A phenylalanine on a target loop was the landmark of this site, with the starting nanobody's framework and CDR3 gathered around it. The target was the lasso peptide biosynthesis B2 protein from Brevundimonas sp.

Target sequence: MSATPTVPPIPPPALPTRTIIHEPLRGPLWSDAASALAALWHIHSARRGHGLRPYLDLPSPTAVQADVSRTIVAGGRFWSLLPYLPVEGECLVRSALLMRFLHGLGLKADWVFGVRLNPFTAHCWVQVDGVCLNDDVERLVAYTPIMVR

Starting nanobody: QVQLQESGGGLVQPGGSLRLSCAASGFTFIDSVVGWFRQAPGKEREFVAASLVVTGSTNYADSVKGRFTISTDNAKNTVYLQMNSLNSGDTAVYYCAAHRLLPSRGGSEDGNTYWGQGTQVTVSS

Predicted structure:
């Protein structure tokens, strides 16, 4: 059985034109530690599960604020934490961790999945309002977004 | 060994329908992005449809939107392409492809893409 067709698909967003990965590190806040630890726990738990689904299951934030500026800043703080996190993995694991970190702070971002046609390759990343939080936009120009979560 | 096998192609009249199947052995579709591609004689291979199987999210080329539907049967480890309202521009060899998003044992990110052999679809009166 495929996923339920009764929910209309959300159109995938345009490719991001800016990224924060080259910007100077932002100092973390103490509240980030709690969100980062929760995100790590979920990722380690997902690794012990089977398949892709455990990585993709994101809880809805308790209070959702569509605040682009706060989300970009939090993404920057995530980068200051990254060297201390046991993050070994490809685009999926890195994006899942960032999404769970942001959700733990009550922030919303787009988890985008895209395909490159030649060669056929799938990739995913996190963005908000045209700003990529965890990848280089030069890499992404070859991709066509197919899904946003 | 991973293998993808397409089936269900054939000759169909304009306005008709076909359902293509892509069966996998050696891996499961649930953890991958699946794509359908087609190549008409003398042309480059072009994108038709893709699905992130685990969520059921899909995207279609503009030329097939509203006419083609991708779906899956995870119990049979099979992906389908339902093609309706076919026209002569849909004549091509159709290919199924899959790309894993999680590292496989012994695989790399870019080395996790698999292709089927193709199935011919011919639309003619």
């Amino acid at each position: 059985m495929s996923a339920t067709p009764t929910v209309p698909p959300i159109p995938p967003p345009a490719l991001p034109t800016r990224t924060i990965i080259h910007e100077p590190l932002r100092g973390p806040l103490w509240s980030d530690a709690a969100s980062a630890l929760a995100a790590l726990w979920h990722i380690h738990s997902a690794r012990r599960g089977h398949g892709l689904r455990p990585y993709l299951d994101l809880p809805s934030p308790t209070a959702v604020q569509a605040d682009v500026s706060r989300t970009i800043v939090a993404g920057g703080r995530f980068w200051s934490l990254l060297p201390y996190l046991p993050v070994e993995g490809e685009c999926l694991v890195r994006s899942a961790l960032l999404m769970r970190f942001l959700h733990g702070l009550g922030l919303k971002a787009d988890w985008v999945f895209g395909v490159r046609l030649n060669p056929f390759t799938a990739h995913c990343w996190v963005q908000v309002d045209g700003v990529c939080l965890n990848d280089d936009v030069e890499r992404l120009v070859a991709y066509t977004p197919i899904m946003v979560r | 060994q991973v293998q993808l096998q397409e089936s269900g192609g054939g000759l169909v009249q304009p306005g008709g329908s076909l359902r293509l199947s892509c069966a996998a052995s050696g891996f499961t579709f649930i953890d991958s992005v699946v794509g359908w591609f087609r190549q008409a004689p003398g042309k480059e291979r072009e994108f038709v449809a893709a699905s992130l199987v685990v969520t059921g999210s899909t995207n279609y080329a503009d030329s097939v939107k509203g006419r083609f539907t991708i779906s899956t049967d995870n119990a049979k480890n099979t992906v389908y392409l339902q093609m309706n309202s076919l026209n002569s521009g849909d004549t091509a060899v159709y290919y199924c492809a899959a790309h894993r998003l999680l590292p496989s044992r012994g695989g790399s990110e870019d080395g996790n893409t698999y292709w089927g052999q193709g199935t011919q679809v011919t639309v003619s009166s």

Every structure and binding outcome here came from computation rather than experiment. Numbering runs sequentially along each chain, not by an antibody scheme. Substitutions were always in the binder, and each trial built on the best design so far, the parent.

## Trial 1: D31L, L101F

In CDR1, D31 touched target G51 and hydrogen-bonded to the target L52 backbone. In CDR3, L101 lay against target L52, F113 and A122. Swapped into the parent, the substitutions impaired predicted binding. F101 additionally reached target C91 and H123, but L31 lost the hydrogen bond, which may have outweighed the added packing.

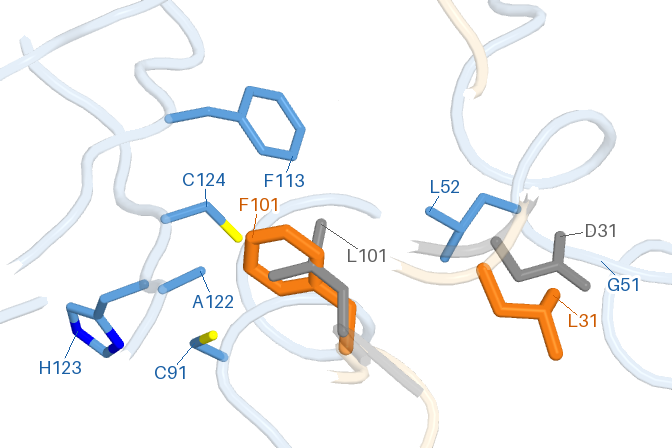
L101F and D31L near target G51, L52, F113 and H123, with old side chains gray, new ones orange and target residues blue. In every panel, a dashed line is a polar contact in that particular model; some don't hold up in repeat predictions, and the text doesn't count them.

## Trial 2: D31K, G35D, T55P

D31 held the target L52 backbone, G35 in CDR1 grazed target F120, and T55 in CDR2 brushed target R53 and M147. This variant was predicted to bind far more loosely. No reliable pose emerged, leaving charge reversal, a buried carboxylate and proline's rigidity all as possible causes.

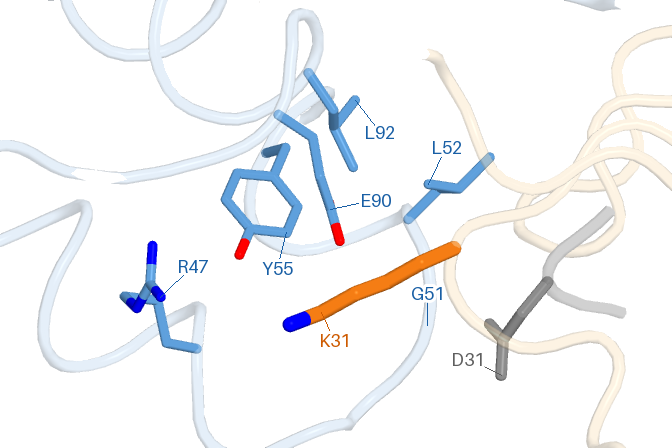
D31K near target R47, G51, L52 and E90.

## Trial 3: S57N, D110E

S57 in CDR2 rested on target M147, and D110 in CDR3 formed a salt bridge with target R116. With these substitutions, the modelled complex seemed more tightly bound, and the design became the parent. N57 still met target M147, while E110 had no lasting partner. The contacts did not explain the gain.

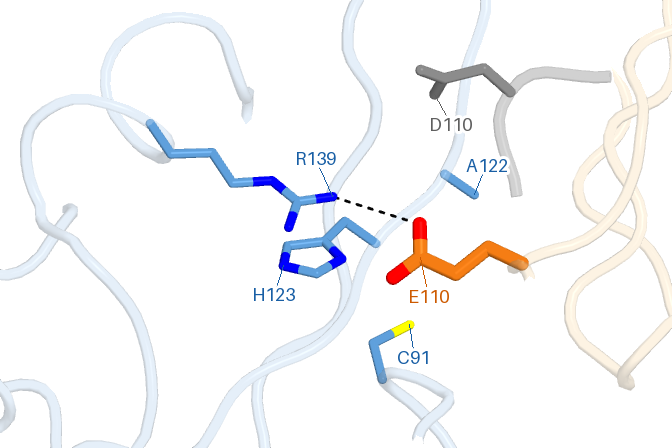
D110E near target H123 and R139, with the old binder laid onto the new pose.

## Trial 4: P103E, G107V, T113M

Within CDR3, P103 leaned on target E90, G107 skimmed it, and T113 hydrogen-bonded to the target F120 backbone. Placed in the parent, the substitutions weakened computed binding. M113 touched target P119 and F120 without that bond, and E103 and V107 made little or no contact. Losing the threonine hydroxyl and putting an acid near target E90 could both have hurt.

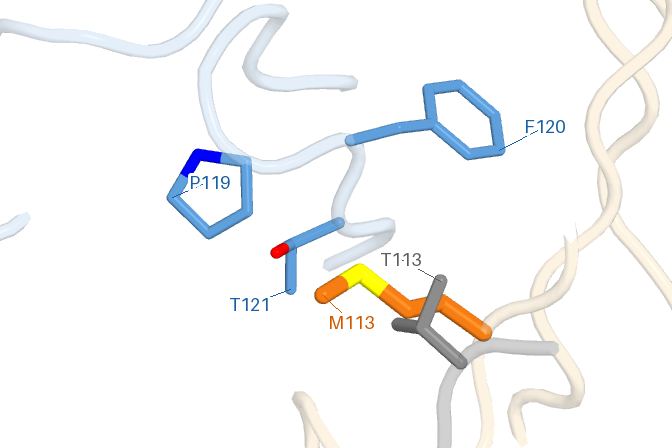
T113M beside target P119, F120 and T121.

## Trial 5: L52F, L101V, E109D

Binder L52 in CDR2 sat on target F113 and M147, L101 met target L52, F113 and A122, and E109 in CDR3 grazed target E90. The variant was expected to bind much like the parent, which was retained. F52 added target L52 and L56, V101 kept only target L52, and D109 had no steady partner. Gained and lost packing may have cancelled.

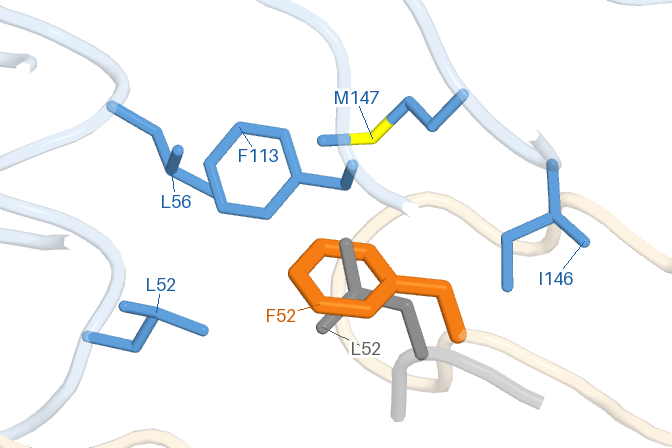
L52F among target L52, L56, F113 and M147.

## Trial 6: S32T, T58E, G107T

S32 in CDR1 had no stable contact, T58 in CDR2 brushed target I146, and G107 skimmed target E90. With the substitutions, the modelled complex seemed about as tightly bound, and the parent stayed. None of the new residues engaged the target steadily, suggesting peripheral positions.

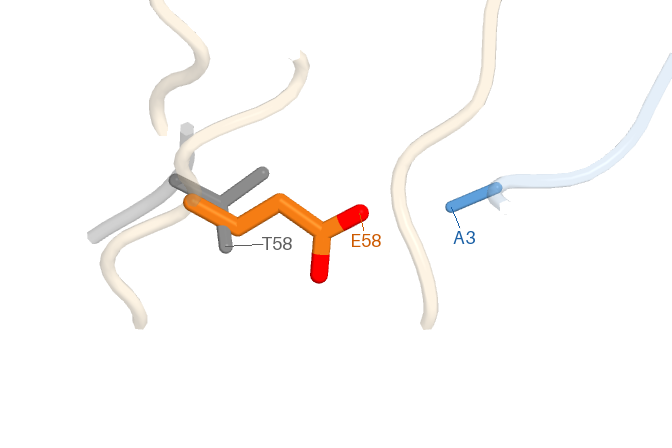
T58E with target A3.

## Trial 7: G35T, S51G

G35 lightly touched target F120, as S51 in CDR2 did target I146. Introduced into the parent, the pair left predicted binding essentially unaltered and was not kept. T35 settled against target F120 and framework F47 gained target V115 and I146, but L101 lost target A122. Packing was apparently redistributed without net benefit.

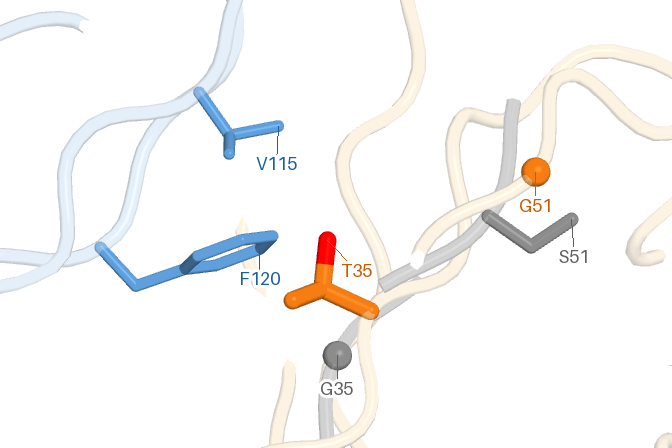
G35T and S51G near target V115 and F120.

## Trial 8: L52K, T55I

Binder L52 covered target F113 and M147, and T55 also leaned on that methionine. This design was predicted to bind far more weakly. Its pose was uncertain, but burying a charged lysine against a nonpolar patch was a plausible cost.

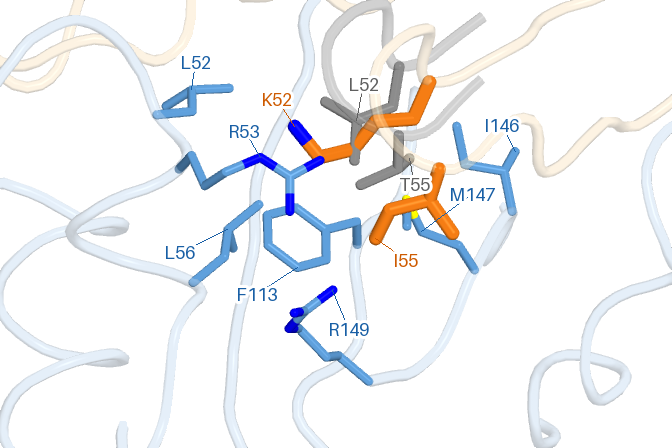
L52K and T55I near target R53, L56, F113 and M147.

## Trial 9: A98Y, E110G

In CDR3, A98 just reached target F120, and E110 had no lasting contact. With both substitutions, the computed complex seemed more loosely bound. Contacts at these positions hardly changed and offered no explanation, though a bulky tyrosine or flexible glycine might have unsettled the loop.

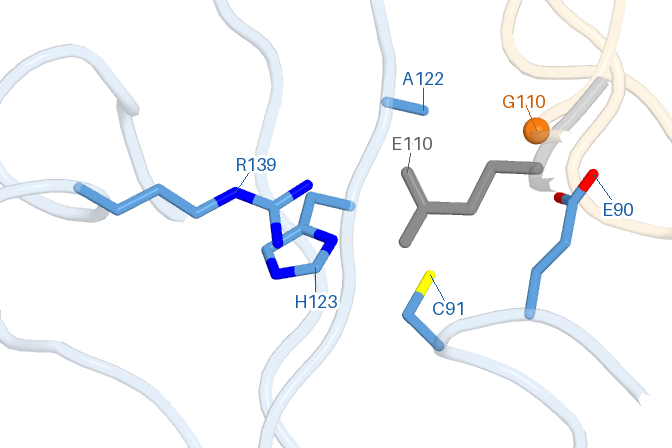
E110G near target E90, H123 and R139.

## Trial 10: V33L, N59S, G107Q

V33 in CDR1 lay against target V115 and A122, N59 in CDR2 met target I146, and G107 grazed target E90. Swapped in together, the substitutions reduced predicted binding. L33 traded target V115 for I146, S59 kept its contact, and Q107 had no steady one. Leucine perhaps fitted less well than the compact valine, although it was not tested alone.

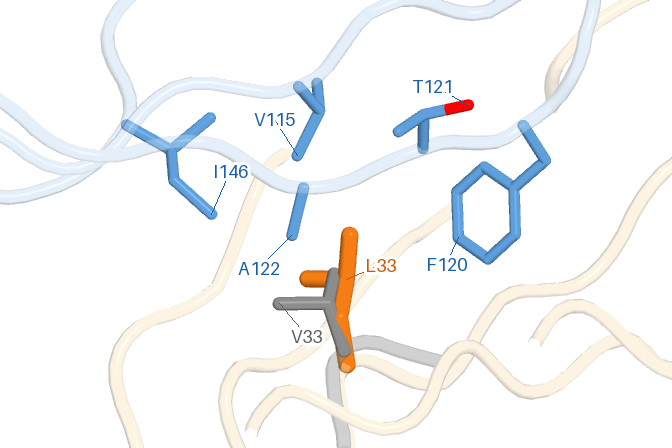
V33L among target V115, F120, A122 and I146.

## Trial 11: D31T, S32Y

D31 touched target G51 and bonded to the target L52 backbone, while S32 lacked a regular partner. The variant was computed to bind much more loosely. T31 kept only target G51, and Y32 scarcely reached target L52. As in trial 1, the hydrogen bond went unreplaced, which probably contributed.

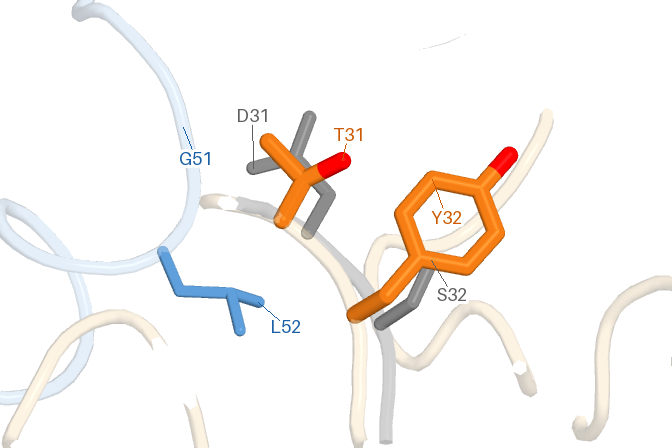
D31T and S32Y beside target G51 and L52.

## Trial 12: I30D, E109P

I30 in CDR1 brushed target L52, and E109 skimmed target E90. With this pair, the modelled complex seemed tighter, and it became the parent. D30 hydrogen-bonded to target H50 and, backbone to backbone, to target L52, while D31 gave up its own bond. N57 gained a bond to the target I146 backbone. The new polar contacts were a likely reason, though P109, without steady contact, may have helped by stiffening CDR3.

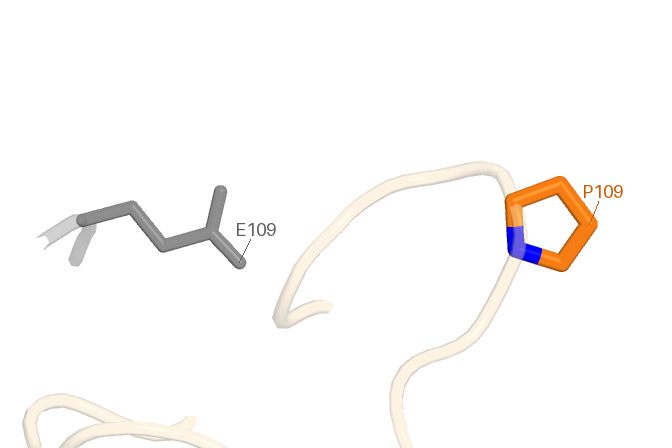
E109P, with the old binder laid onto the new pose and no target residue close enough to draw.

## Trial 13: S32V, V54D, P103R

S32 grazed target L52, and P103 rested on target E90. V54 in CDR2 nestled among target L52, R53 and L56. Put into the parent, the substitutions sharply impaired predicted binding. D54 bonded to the backbone of target L52 and R53 but lost the valine's packing, R103 made a backbone bond to target E90, and V32 changed little. Hydrogen bonds apparently could not repay the nonpolar contact lost here and at binder V33 and F47.

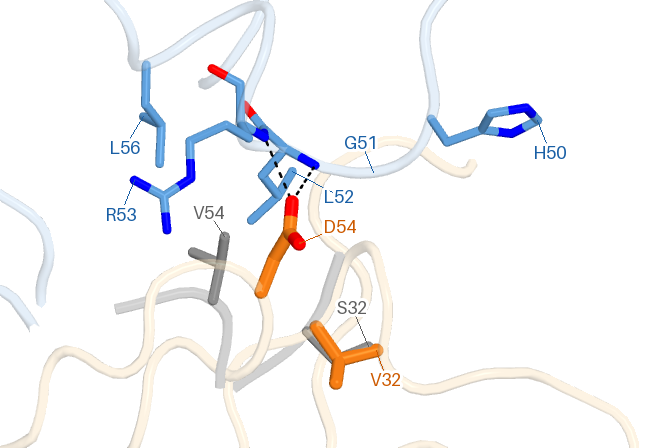
V54D and S32V near target G51, L52, R53 and L56.

## Trial 14: D30N, L52M

D30 bonded to target H50 and L52, while binder L52 lay on target F113 and M147. This variant was expected to bind more loosely. M52 added target L56, but N30 lost its hydrogen bonds, as did N57. D31 recovered its old bond, seemingly too little to compensate.

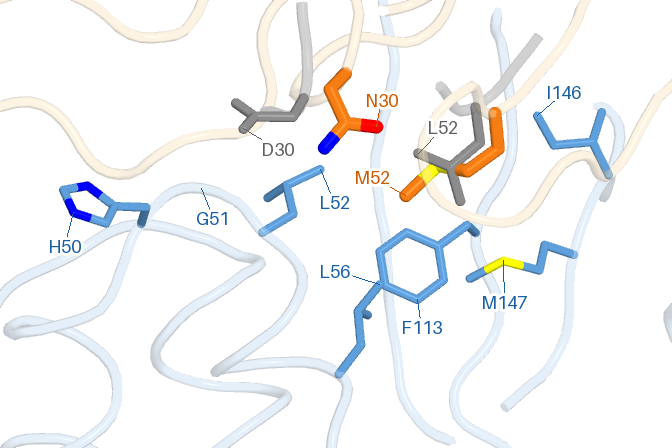
L52M and D30N near target H50, L52, L56 and F113.

## Trial 15: H99F, L101F, G111E

In CDR3, H99 touched target F120, T121 and A122, bonding to the A122 backbone. L101 met target L52, F113 and A122, and G111 had no stable contact. With these substitutions, the predicted complex seemed more tightly bound, making it the parent. F99 kept its packing against target T121 and A122 but lost the bond, and E111 stayed unengaged. F101 extended its reach to target C91, L92, H123 and C124. The larger ring probably filled this pocket better, a benefit that D31L may have masked in trial 1, although neither trial isolated it.

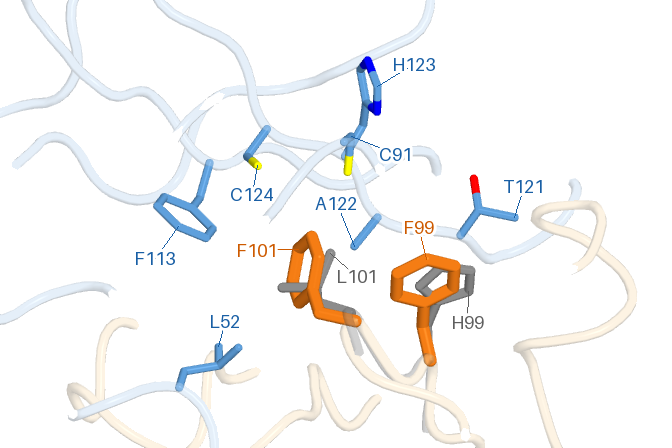
L101F and H99F among target C91, F113, T121, A122 and H123.

## Trial 16: D31G, F99L

D31 leaned on target L52, and F99 on target T121 and A122. Swapped into the parent, the pair greatly weakened computed binding. There was no trustworthy pose to inspect, but glycine may have loosened CDR1, and leucine may have covered the target strand poorly.

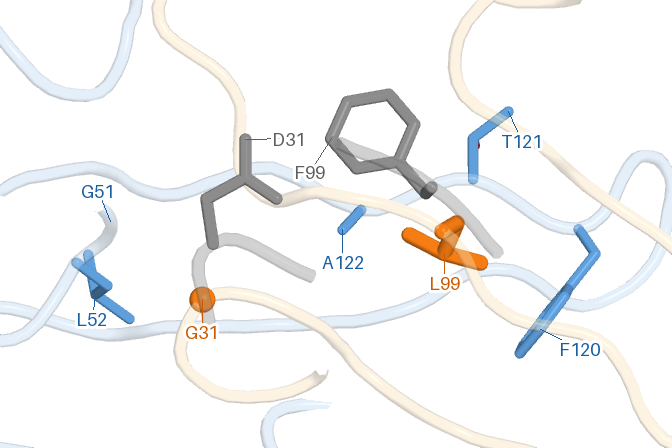
F99L and D31G near target G51, L52, T121 and A122.

## The final design

The best design came from trial 15 and carried I30D, S57N, H99F, L101F, E109P, D110E and G111E. Its interface was confidently modelled, and its predicted binding was far better than that of the start.

Final sequence: QVQLQESGGGLVQPGGSLRLSCAASGFTFDDSVVGWFRQAPGKEREFVAASLVVTGNTNYADSVKGRFTISTDNAKNTVYLQMNSLNSGDTAVYYCAAFRFLPSRGGSPEENTYWGQGTQVTVSS

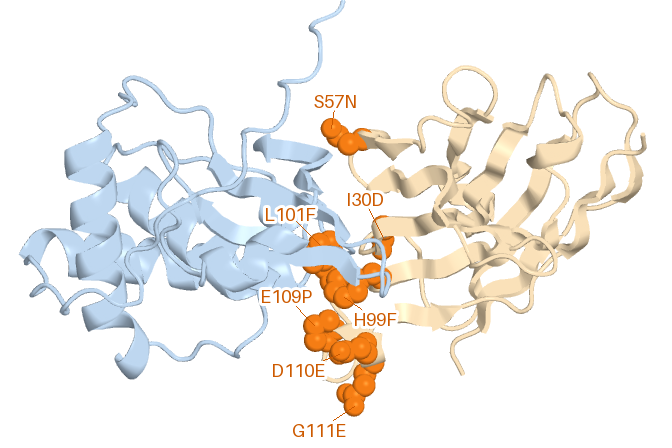
The whole final complex, with the target pale blue, the binder pale orange and side chains that differ from the start as orange spheres.

## What this target wants

The predictions favored a broad nonpolar interface. Binder V33, F37, A97, T113 and W115 surrounded target F120. Aromatic rings at binder positions 99 and 101 covered the target strand from T121 to C124, with L102 nearby on target Y55 and L92. Binder position 52 suited a hydrophobic side chain facing target F113 and M147, and positions 33 and 54 suited compact valines.

They also favored hydrogen bonds to the target's backbone: binder D30 to target L52, N57 to target I146 and T113 to target F120. The starting salt bridges appeared dispensable.

Because substitutions always came in groups, the cautions remained inferences. The predictions argued against replacing binder D31, which happened only in poorer designs, against charges at binder positions 35, 52 and 54, and against giving up CDR1's hydrogen bonding to the target loop from H50 to L52.